The target is 5-formyltetrahydrofolate cyclo-ligase, an enzyme of folate metabolism, and the binder is a 94-residue minibinder. Every structure and binding effect described here is inferred by computation, and none has been observed experimentally.

Target sequence: MKNMLRQKILQKRKEMTVEERERKSNKIIDTLCNSESYQKADVVFTYIGMEAEVNTYPLIERAWKDGKKVAVPIAKIKGEMYFVPISSFLELKKSRFGVMEPPKSKNQEILPQKTDFFLVPGSVFDQKGNRYGYGGGYYDRYFQQYLNIYKIAAAFSFQVMEFDLQVETFDIPVDCIVTEKGVIGGSNDEYFD

Starting binder: MNLFGVLQVADIILEAQAEAEKGNEDDVILTISKERLEELFFGDYDAELLLKYLANFFADNDFDDEEVQYLLDKFEVEAEFDEDGDLVAKISRR

Modelled complex:
């Protein structure tokens, strides 16, 4: 059931036109950048959206224009993942796996802090912030090592289920979800006071 | 095609190499079923592209993990799809 749901939702995402993806992505990025979480953050931790994912390039550009650092992930075998800062898209190269990533350098690793803006990918979400990732548990493992990080998901509205997902105890939910239709979850009073 | 799916396939093959080394095997054939691949990629993968990425992974010896580097130095990996759509990895001691 879990994999069938992910497959269905990812197929639906793949069926969006480029124009629809860009329009919805721009709405999502505008909402993210207007949030207090983003405005107060010194560092934006984000993935680089591929193909049918929310396009995160405009988030990265805005973060640089706003004087923020941007950190992007390097995923490795055995579930290992770390983040390194980038200051230009020219630092990104297509990896041997076809993804855009900075040169590998664990020496340049930057660790998230409580006040940083942290964007989390996912395939399926529910109204409570539970998520299904893409397998391997990379972000769940990462957050078990870096507690108390405020986690934000960017997703298209059709990726958010009206029913509760079945999750395991090691699965780490996000604190809020931003779609082209608005914000789901996250008590703004709690995080802005 | 999802990077985490590619990394998971690479991990499966590396585990088979580790088992072959522990068991002192010179040649091992690992089969990853089409059904398993569809689970790892949620039905969204390209067979030719996956083979390309796996070949790049196993040909590139720039790894920080000493155990991984040791296994890649010890074994050659050749991967192909059979007529059923299963991924067949032939692991041979160098």
């Amino acid at each position: 059931m879990k994999n069938m749901l992910r497959q269905k939702i990812l197929q639906k995402r793949k069926e969006m036109t480029v124009e629809e993806r860009e329009r919805k992505s721009n709405k999502i990025i505008d909402t993210l950048c207007n949030s207090e979480s983003y405005q107060k953050a010194d560092v934006v931790f984000t993935y680089i959206g591929m193909e049918a994912e929310v396009n995160t390039y405009p988030l990265i550009e805005r973060a640089w224009k706003d004087g923020k650092k941007v950190a992007v992930p390097i995923a490795k075998i055995k579930g290992e993942m770390y983040f390194v800062p980038i200051s230009s898209f020219l630092e990104l190269k297509k990896s041997r796996f076809g993804v855009m990533e900075p040169p590998k350098s664990k020496n340049q690793e930057i660790l998230p802090q409580k006040t940083d803006f942290f964007l989390v990918p996912g395939s399926v979400f529910d109204q409570k912030g539970n998520r299904y990732g893409y397998g391997g548990g990379y972000y769940d493992r990462y957050f078990q090592q870096y507690l108390n990080i405020y986690k934000i998901a960017a997703a298209f509205s059709f990726q958010v289920m009206e029913f509760d997902l079945q999750v395991e105890t090691f699965d780490i939910p996000v604190d809020c979800i931003v779609t082209e239709k608005g914000v789901i979850g996250g008590s703004n009073d709690e995080y802005f006071d | 095609m999802n990077l985490f799916g590619v990394l998971q396939v690479a991990d499966i093959i590396l585990e088979a190499q580790a088992e072959a080394e522990k068991g002192n095997e010179d040649d091992v054939i690992l089969t990853i079923s089409k059904e398993r691949l569809e689970e790892l990629f949620f039905g969204d993968y390209d067979a030719e592209l996956l083979l390309k990425y796996l070949a790049n992974f196993f040909a590139d010896n720039d790894f920080d993990d000493e155990e991984v580097q040791y296994l890649l130095d010890k074994f050659e990996v050749e991967a192909e799809f059979d007529e059923d759509g299963d991924l067949v990895a032939k692991i041979s001691r160098r």

The site includes the target's hydrophobic Ala75, Ile77 and Phe97, its aromatic Tyr134 and Tyr138, and its positively charged Lys14, Lys76, Lys78 and Arg96. The starting binder meets it mainly through helices 1 and 3 and nearby loops. All replacements are in the binder, and each variant is built on and compared with the current lead, initially the starting design.

## Variant 1: A10S, L14E

In helix 1, Ala10 grazes the target's Ile77 and Leu14 rests against it. Is the A10S/L14E variant predicted to be a stronger binder?

No, far weaker, with no reliable pose. Both replacements put polar groups beside a hydrophobic side chain, which probably makes burying it costly.

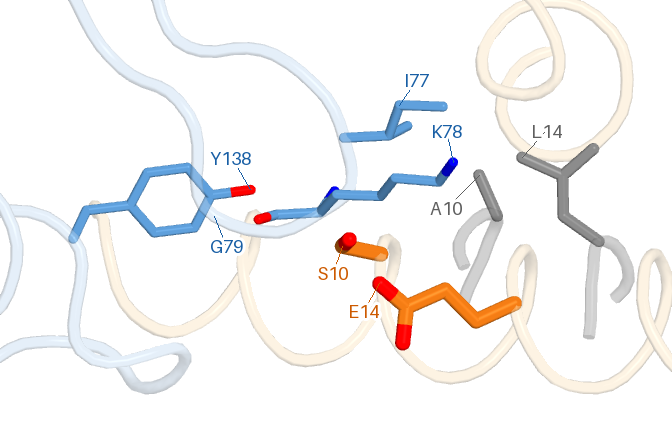
L14E and A10S overlaid on the earlier pose near target Ile77 and Lys78, with old side chains gray, new ones orange and target residues blue. Dashes in these pictures mark polar contacts in a single prediction; only those that persist from model to model count as bonds in the text.

## Variant 2: F4V, V6W, D11L, D60Q

Phe4 contacts target Ala75, Tyr134 and Tyr138, and Val6 touches target Phe97. Asp11 hydrogen-bonds to the target's Lys78 backbone, while Asp60 pairs with its Arg96. Is predicted binding preserved with F4V, V6W, D11L and D60Q?

No, it is greatly reduced, and the binder's placement is uncertain. Losing an aromatic ring and two acidic groups could each contribute.

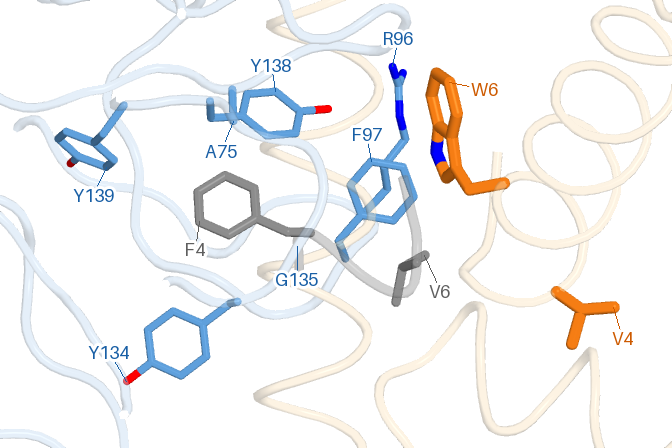
F4V and V6W overlaid on the earlier pose near target Phe97, Tyr134 and Tyr138.

## Variant 3: L7M, Q8T

Leu7 nestles among target Ala75, Lys76, Phe97 and Tyr138, and Gln8 hydrogen-bonds to the target's Gly136 backbone. Would L7M and Q8T make the modelled complex more or less stable?

Much less stable, with no dependable pose. Flexible methionine may fit leucine's space poorly, and threonine may be too short for the hydrogen bond.

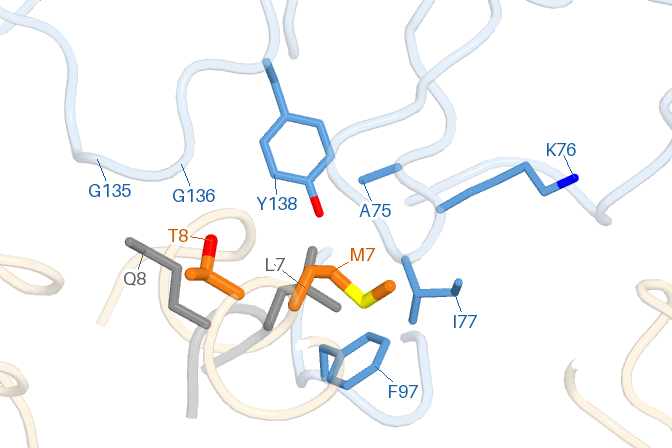
L7M and Q8T near target Ala75, Phe97, Gly136 and Tyr138.

## Variant 4: L3Y, V9A

In helix 1, Leu3 touches target Phe97 and Val99, while Val9 has no lasting target contact. How does predicted binding shift, if at all, with L3Y and V9A?

It shifts upward, and this becomes the current lead. Tyr3 lies against target Val99, and Ala9 stays off the interface. Binder Asn2 gains a hydrogen bond to the target's Tyr134 backbone, and Asp11 now leans on its Lys78. The larger ring may seat the helix better, though its effect is not isolated.

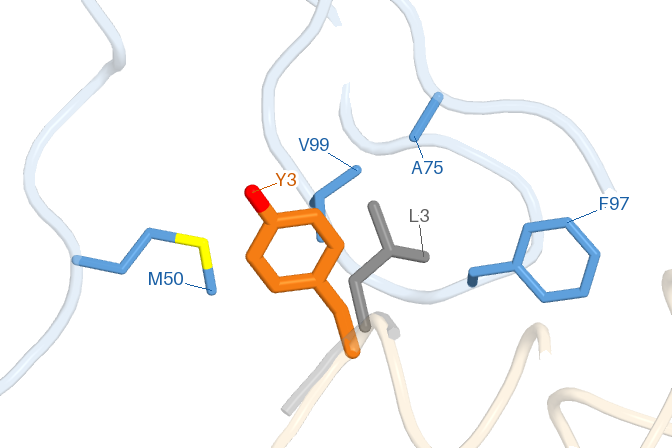
L3Y near target Ala75, Phe97 and Val99.

## Variant 5: D11G, E67N

Asp11 touches target Ile77 and Lys78, and Glu67 in helix 4 forms a salt bridge with that lysine. Is it correct that D11G with E67N outperforms the current lead in predicted binding?

No, it underperforms badly. Gly11 only brushes target Ile77, Asn67 loses the bridge, and binder Leu7 and Gln8 lose some packing. Removing two acids beside a lysine probably hurts, and glycine may loosen the helix.

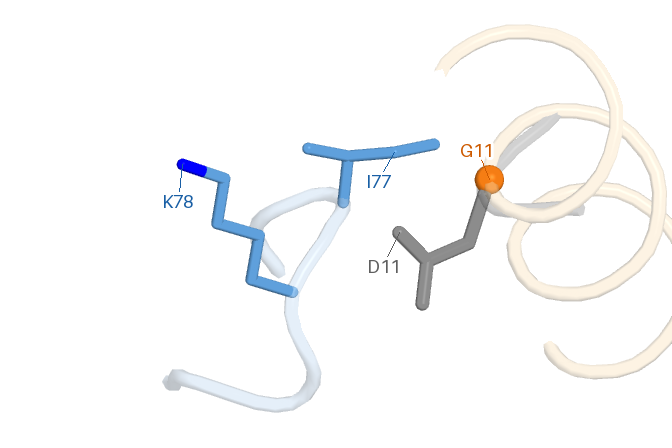
D11G beside target Ile77 and Lys78.

## Variant 6: N2D, F4L, L7K, Q8H

Asn2 and Gln8 hydrogen-bond to the target's backbone, Phe4 meets its Tyr134 and Tyr138, and Leu7 sits against its Ala75 and Phe97. Should I expect N2D, F4L, L7K and Q8H to boost binding?

No, expect a steep decline, with no trustworthy pose. A lysine in Leu7's largely nonpolar surroundings is one plausible cause.

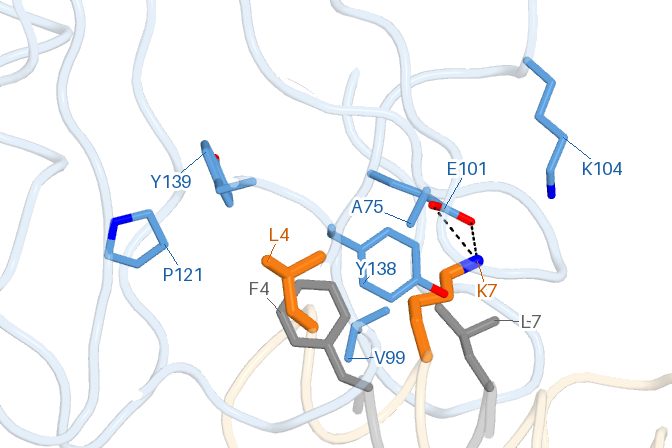
L7K and F4L near target Ala75, Tyr138 and Tyr139.

## Variant 7: E38T, Y53F, F63Y, E67A

Glu38 has no steady partner, and Tyr53 in helix 3 covers target Arg96, Phe97 and Gly98. Phe63 touches target Arg96, and Glu67 pairs with target Lys78. Do E38T, Y53F, F63Y and E67A give a stronger predicted binder?

No, a much weaker one that cannot be placed reliably. Alanine cannot keep the salt bridge, but the cause remains unclear.

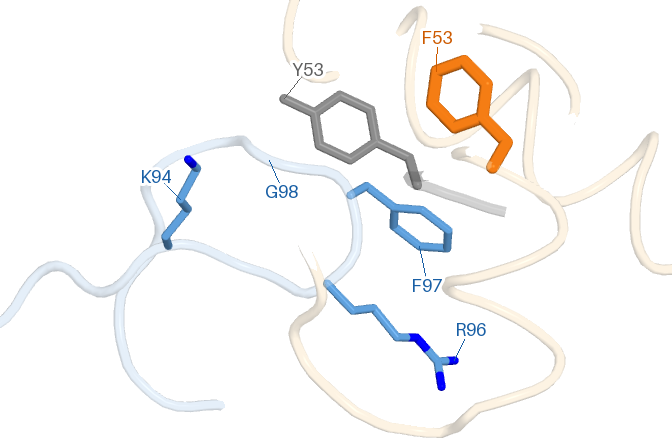
Y53F near target Arg96, Phe97 and Gly98.

## Variant 8: V6Q, Q17M, Y53N, N56G

Val6 and Tyr53 both touch target Phe97, Asn56 lies against target Arg96, and Gln17 has no steady partner. Is predicted binding preserved with V6Q, Q17M, Y53N and N56G?

It is preserved and improved, making this the current lead. Gln6 keeps its packing and adds a hydrogen bond to the target's Phe97 backbone. Asn53 still touches that residue, the Gly56 backbone hydrogen-bonds to target Arg96, and Met17 stays clear. Binder Tyr3 also gains hydrogen bonds to the target's Glu101 and Ala75 backbone. These added bonds plausibly outweigh the lost bulk at position 53.

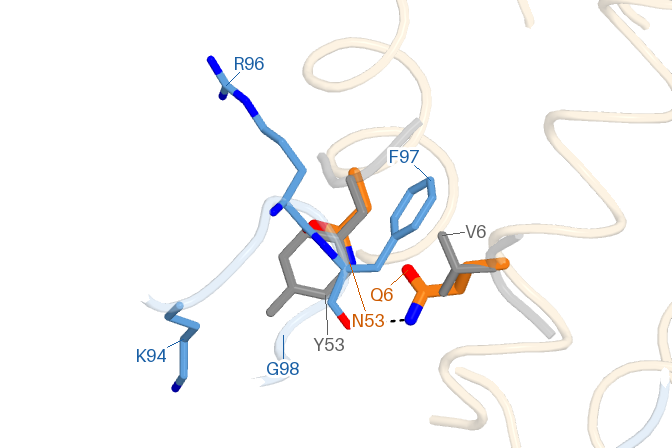
Y53N and V6Q near target Arg96, Phe97 and Gly98.

## Variant 9: Y3N, Q8N, D11G, F57E

Tyr3 contacts target Ala75, Phe97, Val99 and Glu101, Gln8 touches target Gly136, and Asp11 meets target Ile77 and Lys78. Phe57 spans target Ile77 and Phe97. Would Y3N, Q8N, D11G and F57E leave the modelled complex more or less stable?

Far less stable, and no clear pose emerges. Removing two aromatic rings likely strips away much of the hydrophobic contact.

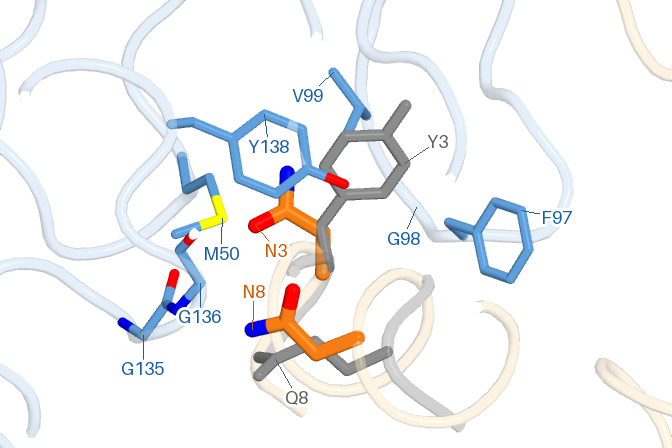
Y3N and Q8N near target Phe97, Val99 and Gly136.

## Variant 10: D11E, F42L

Asp11 touches target Ile77 and Lys78, while the loop residue Phe42 contacts target Asn3, Arg6, Gln7, Leu10 and Tyr134. Which way do D11E and F42L move predicted binding?

Downward. Glu11 keeps its hold on target Lys78 but leaves Ile77, and Leu42 no longer reaches target Asn3 or Gln7. Both replacements conserve chemistry, so shape probably matters here.

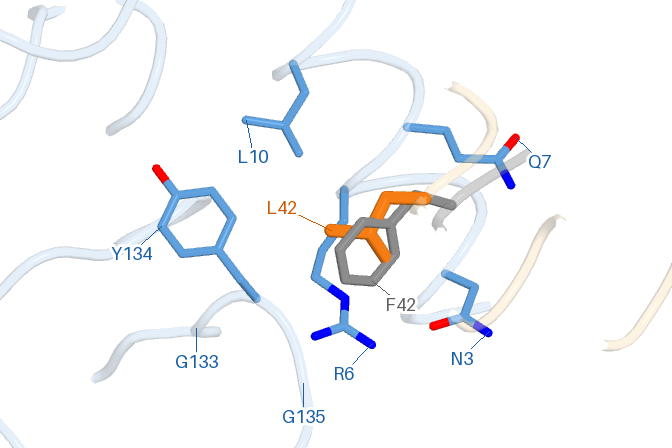
F42L among target Asn3, Arg6, Gln7, Leu10 and Tyr134.

## Variant 11: F4L, L7E, L14N, F57L

Phe4 and Leu7 share the target's Ala75 and Tyr138, while Leu14 and Phe57 share its Ile77. Is the variant with F4L, L7E, L14N and F57L predicted to outperform the current lead?

No, it falls far short and lacks a credible pose. Two rings are lost and two leucines turn polar, probably eroding the hydrophobic face.

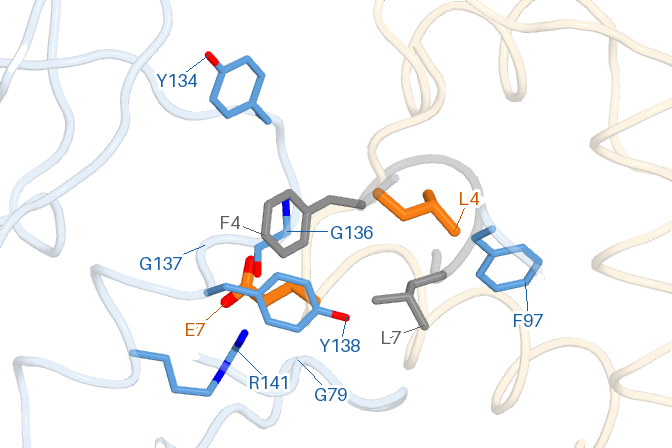
L7E and F4L overlaid on the earlier pose near target Phe97, Tyr134 and Tyr138.

## Variant 12: D11Q, G43A, F57D, E67Q

Asp11 and Glu67 engage target Lys78, Gly43 skims target Gln7, and Phe57 covers target Ile77 and Phe97. Should I expect a boost from D11Q, G43A, F57D and E67Q?

No, expect a large decline. Gln11 and Ala43 keep the old contacts, but Gln67 loses the salt bridge. Asp57 pairs with target Arg96 while leaving Ile77, and binder Leu54 slips off target Phe97. The new charge pair apparently cannot offset these losses.

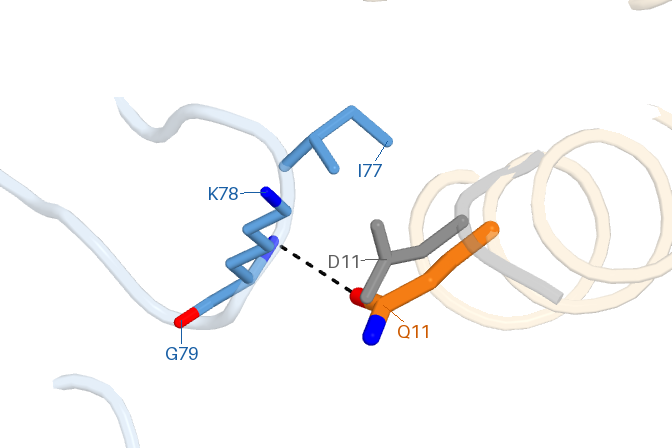
D11Q beside target Ile77, Lys78 and Gly79.

## Variant 13: F4N, D44W

Phe4 rests on target Ala75, Tyr134 and Tyr138, and Asp44 forms a salt bridge with target Lys14. Is the F4N/D44W variant a stronger binder in the model?

No, it is far weaker, with its position unresolved. Asparagine offers little surface to the tyrosines and tryptophan cannot form the bridge, so either could be responsible.

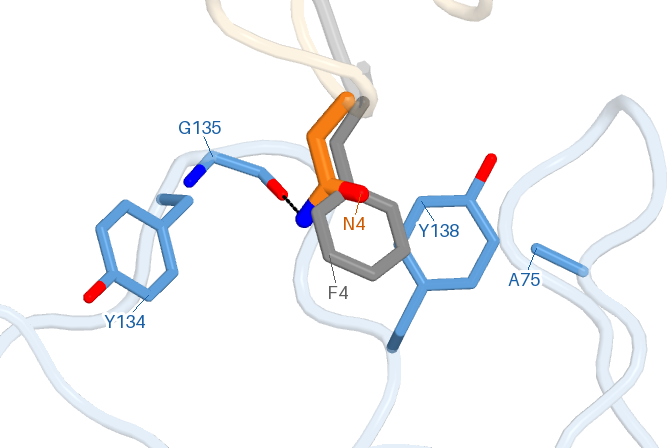
F4N near target Ala75, Tyr134 and Tyr138.

## Variant 14: F42Q, N53Q

Phe42 lies between the target's N-terminal helix and its Tyr134, and Asn53 touches its Phe97. Does predicted binding survive F42Q and N53Q?

It is sharply reduced. Gln42 makes hydrogen bonds with target Gln7 and Tyr134 but loses packing on Asn3, Gln7 and Leu10. Gln53 keeps its contact, while binder Asp11 and Leu54 lose some packing. As with leucine at 42, the ring's broad surface seems hard to replace.

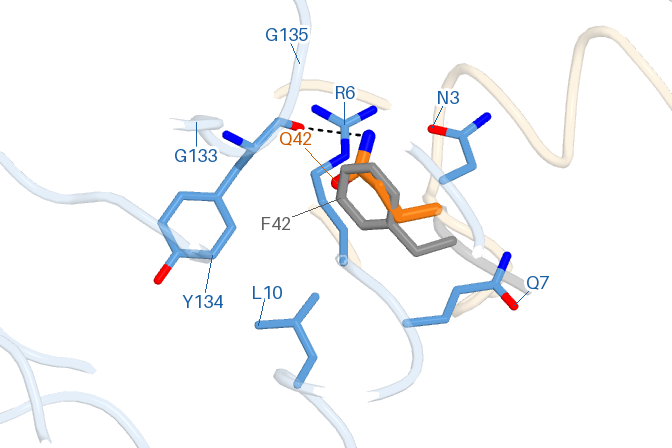
F42Q near target Arg6, Gln7, Leu10 and Tyr134.

## Variant 15: Q6R, D64E

Gln6 hydrogen-bonds to the target's Phe97 backbone, and the loop residue Asp64 lightly touches its Tyr82 and Lys104. Would the modelled complex be more or less stable with Q6R and D64E?

Less stable. Glu64 gains a salt bridge to target Lys76 and hydrogen bonds to its Tyr82, Ser105 and Lys106. However, Arg6 loses the backbone bond, and binder Asp60 loses its bridge to target Arg96. Extra positive charge may also be unwelcome at this basic site.

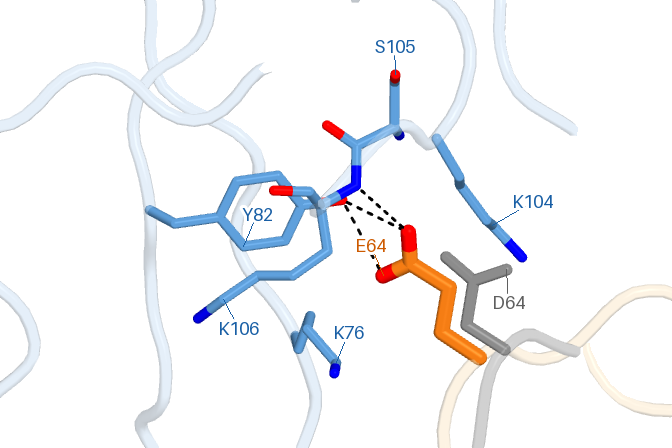
D64E near target Lys76, Tyr82, Lys104, Ser105 and Lys106.

## Variant 16: F57Y, D60E

In helix 3, Phe57 contacts target Ile77 and Phe97, and Asp60 pairs with target Arg96. How does predicted binding shift with F57Y and D60E?

It hardly shifts, so the current lead stays. Tyr57 keeps target Phe97 but not Ile77, Glu60 keeps the salt bridge, and binder Asp65 loses its bridge to target Lys78. Retaining the ring and the charge seems sufficient.

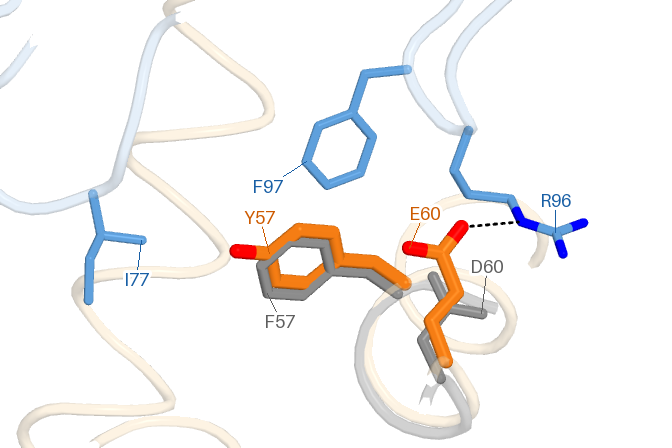
F57Y and D60E near target Ile77, Arg96 and Phe97.

## Variant 17: F4A, L7E

Phe4 and Leu7, a helical turn apart, both press on target Ala75 and Tyr138. Is it correct that F4A with L7E beats the current lead in predicted binding?

No, it is far behind, without a convincing pose. Alanine likely leaves a gap, while glutamate would bury a charge among nonpolar groups.

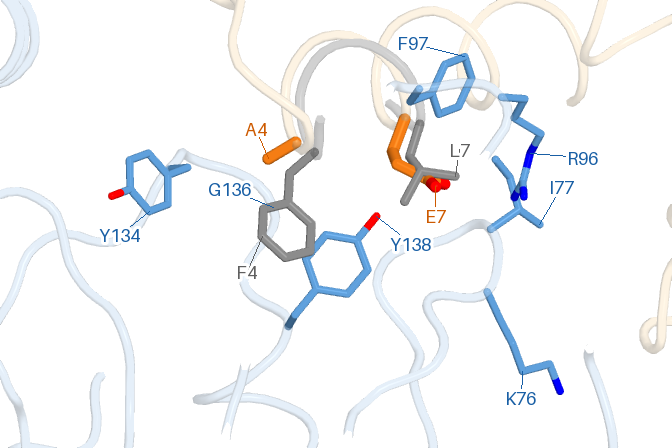
L7E and F4A near target Phe97, Tyr134 and Tyr138.

## Variant 18: L14V, F57Y, F58L, F63D

Leu14 touches target Ile77, Phe57 spans target Ile77 and Phe97, and neither Phe58 nor Phe63 has a steady target contact. Should I expect L14V, F57Y, F58L and F63D to boost binding?

Yes, a boost is predicted, and this becomes the current lead. Val14 and Tyr57 keep the old contacts, Leu58 stays off the interface, and Asp63 forms a salt bridge with target Lys76. That bridge is a plausible source of the gain, even though binder Asp65 now sits near the like-charged target Glu80.

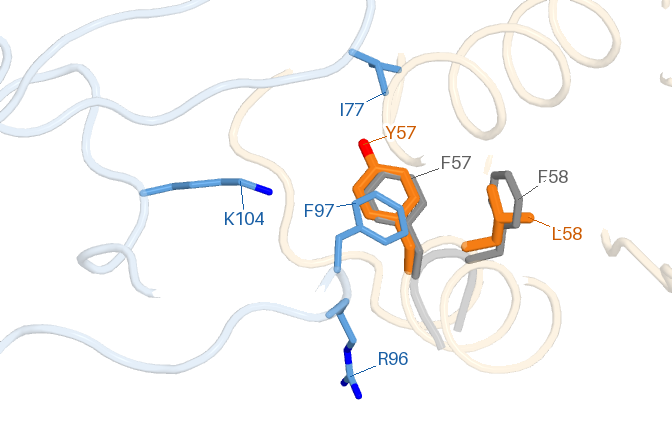
F57Y and F58L near target Ile77, Arg96 and Phe97.

## What the target wants

The best design overall is variant 18, which also carries the replacements of variants 4 and 8. Its modelled interface is confident, and it is predicted to bind far better than the starting design.

Final binder: MNYFGQLQAADIIVEAMAEAEKGNEDDVILTISKERLEELFFGDYDAELLLKNLAGYLADNDDDDEEVQYLLDKFEVEAEFDEDGDLVAKISRR

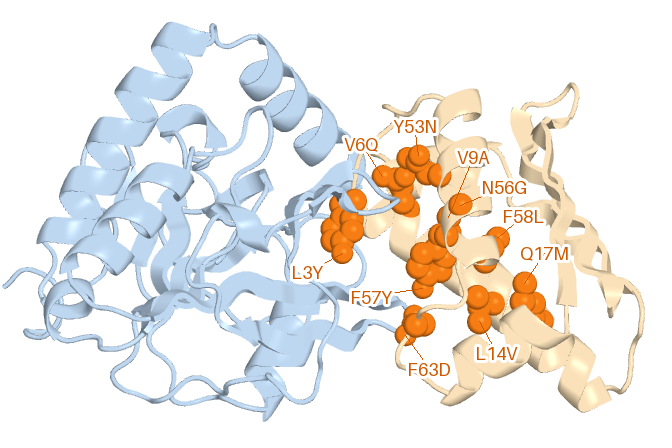
The whole final complex, with the target pale blue, the binder pale orange and side chains that differ from the start as orange spheres.

Because every variant combines replacements, individual preferences are inferences. The predictions favor a hydrophobic face on binder helix 1, with Phe4 against target Tyr134 and Tyr138, Leu7 among target Ala75, Phe97 and Tyr138, and leucine or valine at 14 against target Ile77. They also favor binder Phe42 against the target's N-terminal helix and an aromatic ring at binder position 57 beside target Phe97.

Around this core, they favor side chains that both pack and hydrogen-bond: binder Tyr3 toward target Ala75 and Glu101, Gln6 toward target Phe97, and Asp11 toward target Lys78. At the rim, they favor acids at binder positions 44, 60 and 63, facing target Lys14, Arg96 and Lys76 respectively, and keeping binder Glu67 near target Lys78.

The predictions argue against shrinking binder Phe4 or Phe42, putting charge at binder positions 7, 14 or 57, and removing acids near target Lys78. New polar contacts do not appear to compensate for lost hydrophobic packing in the core.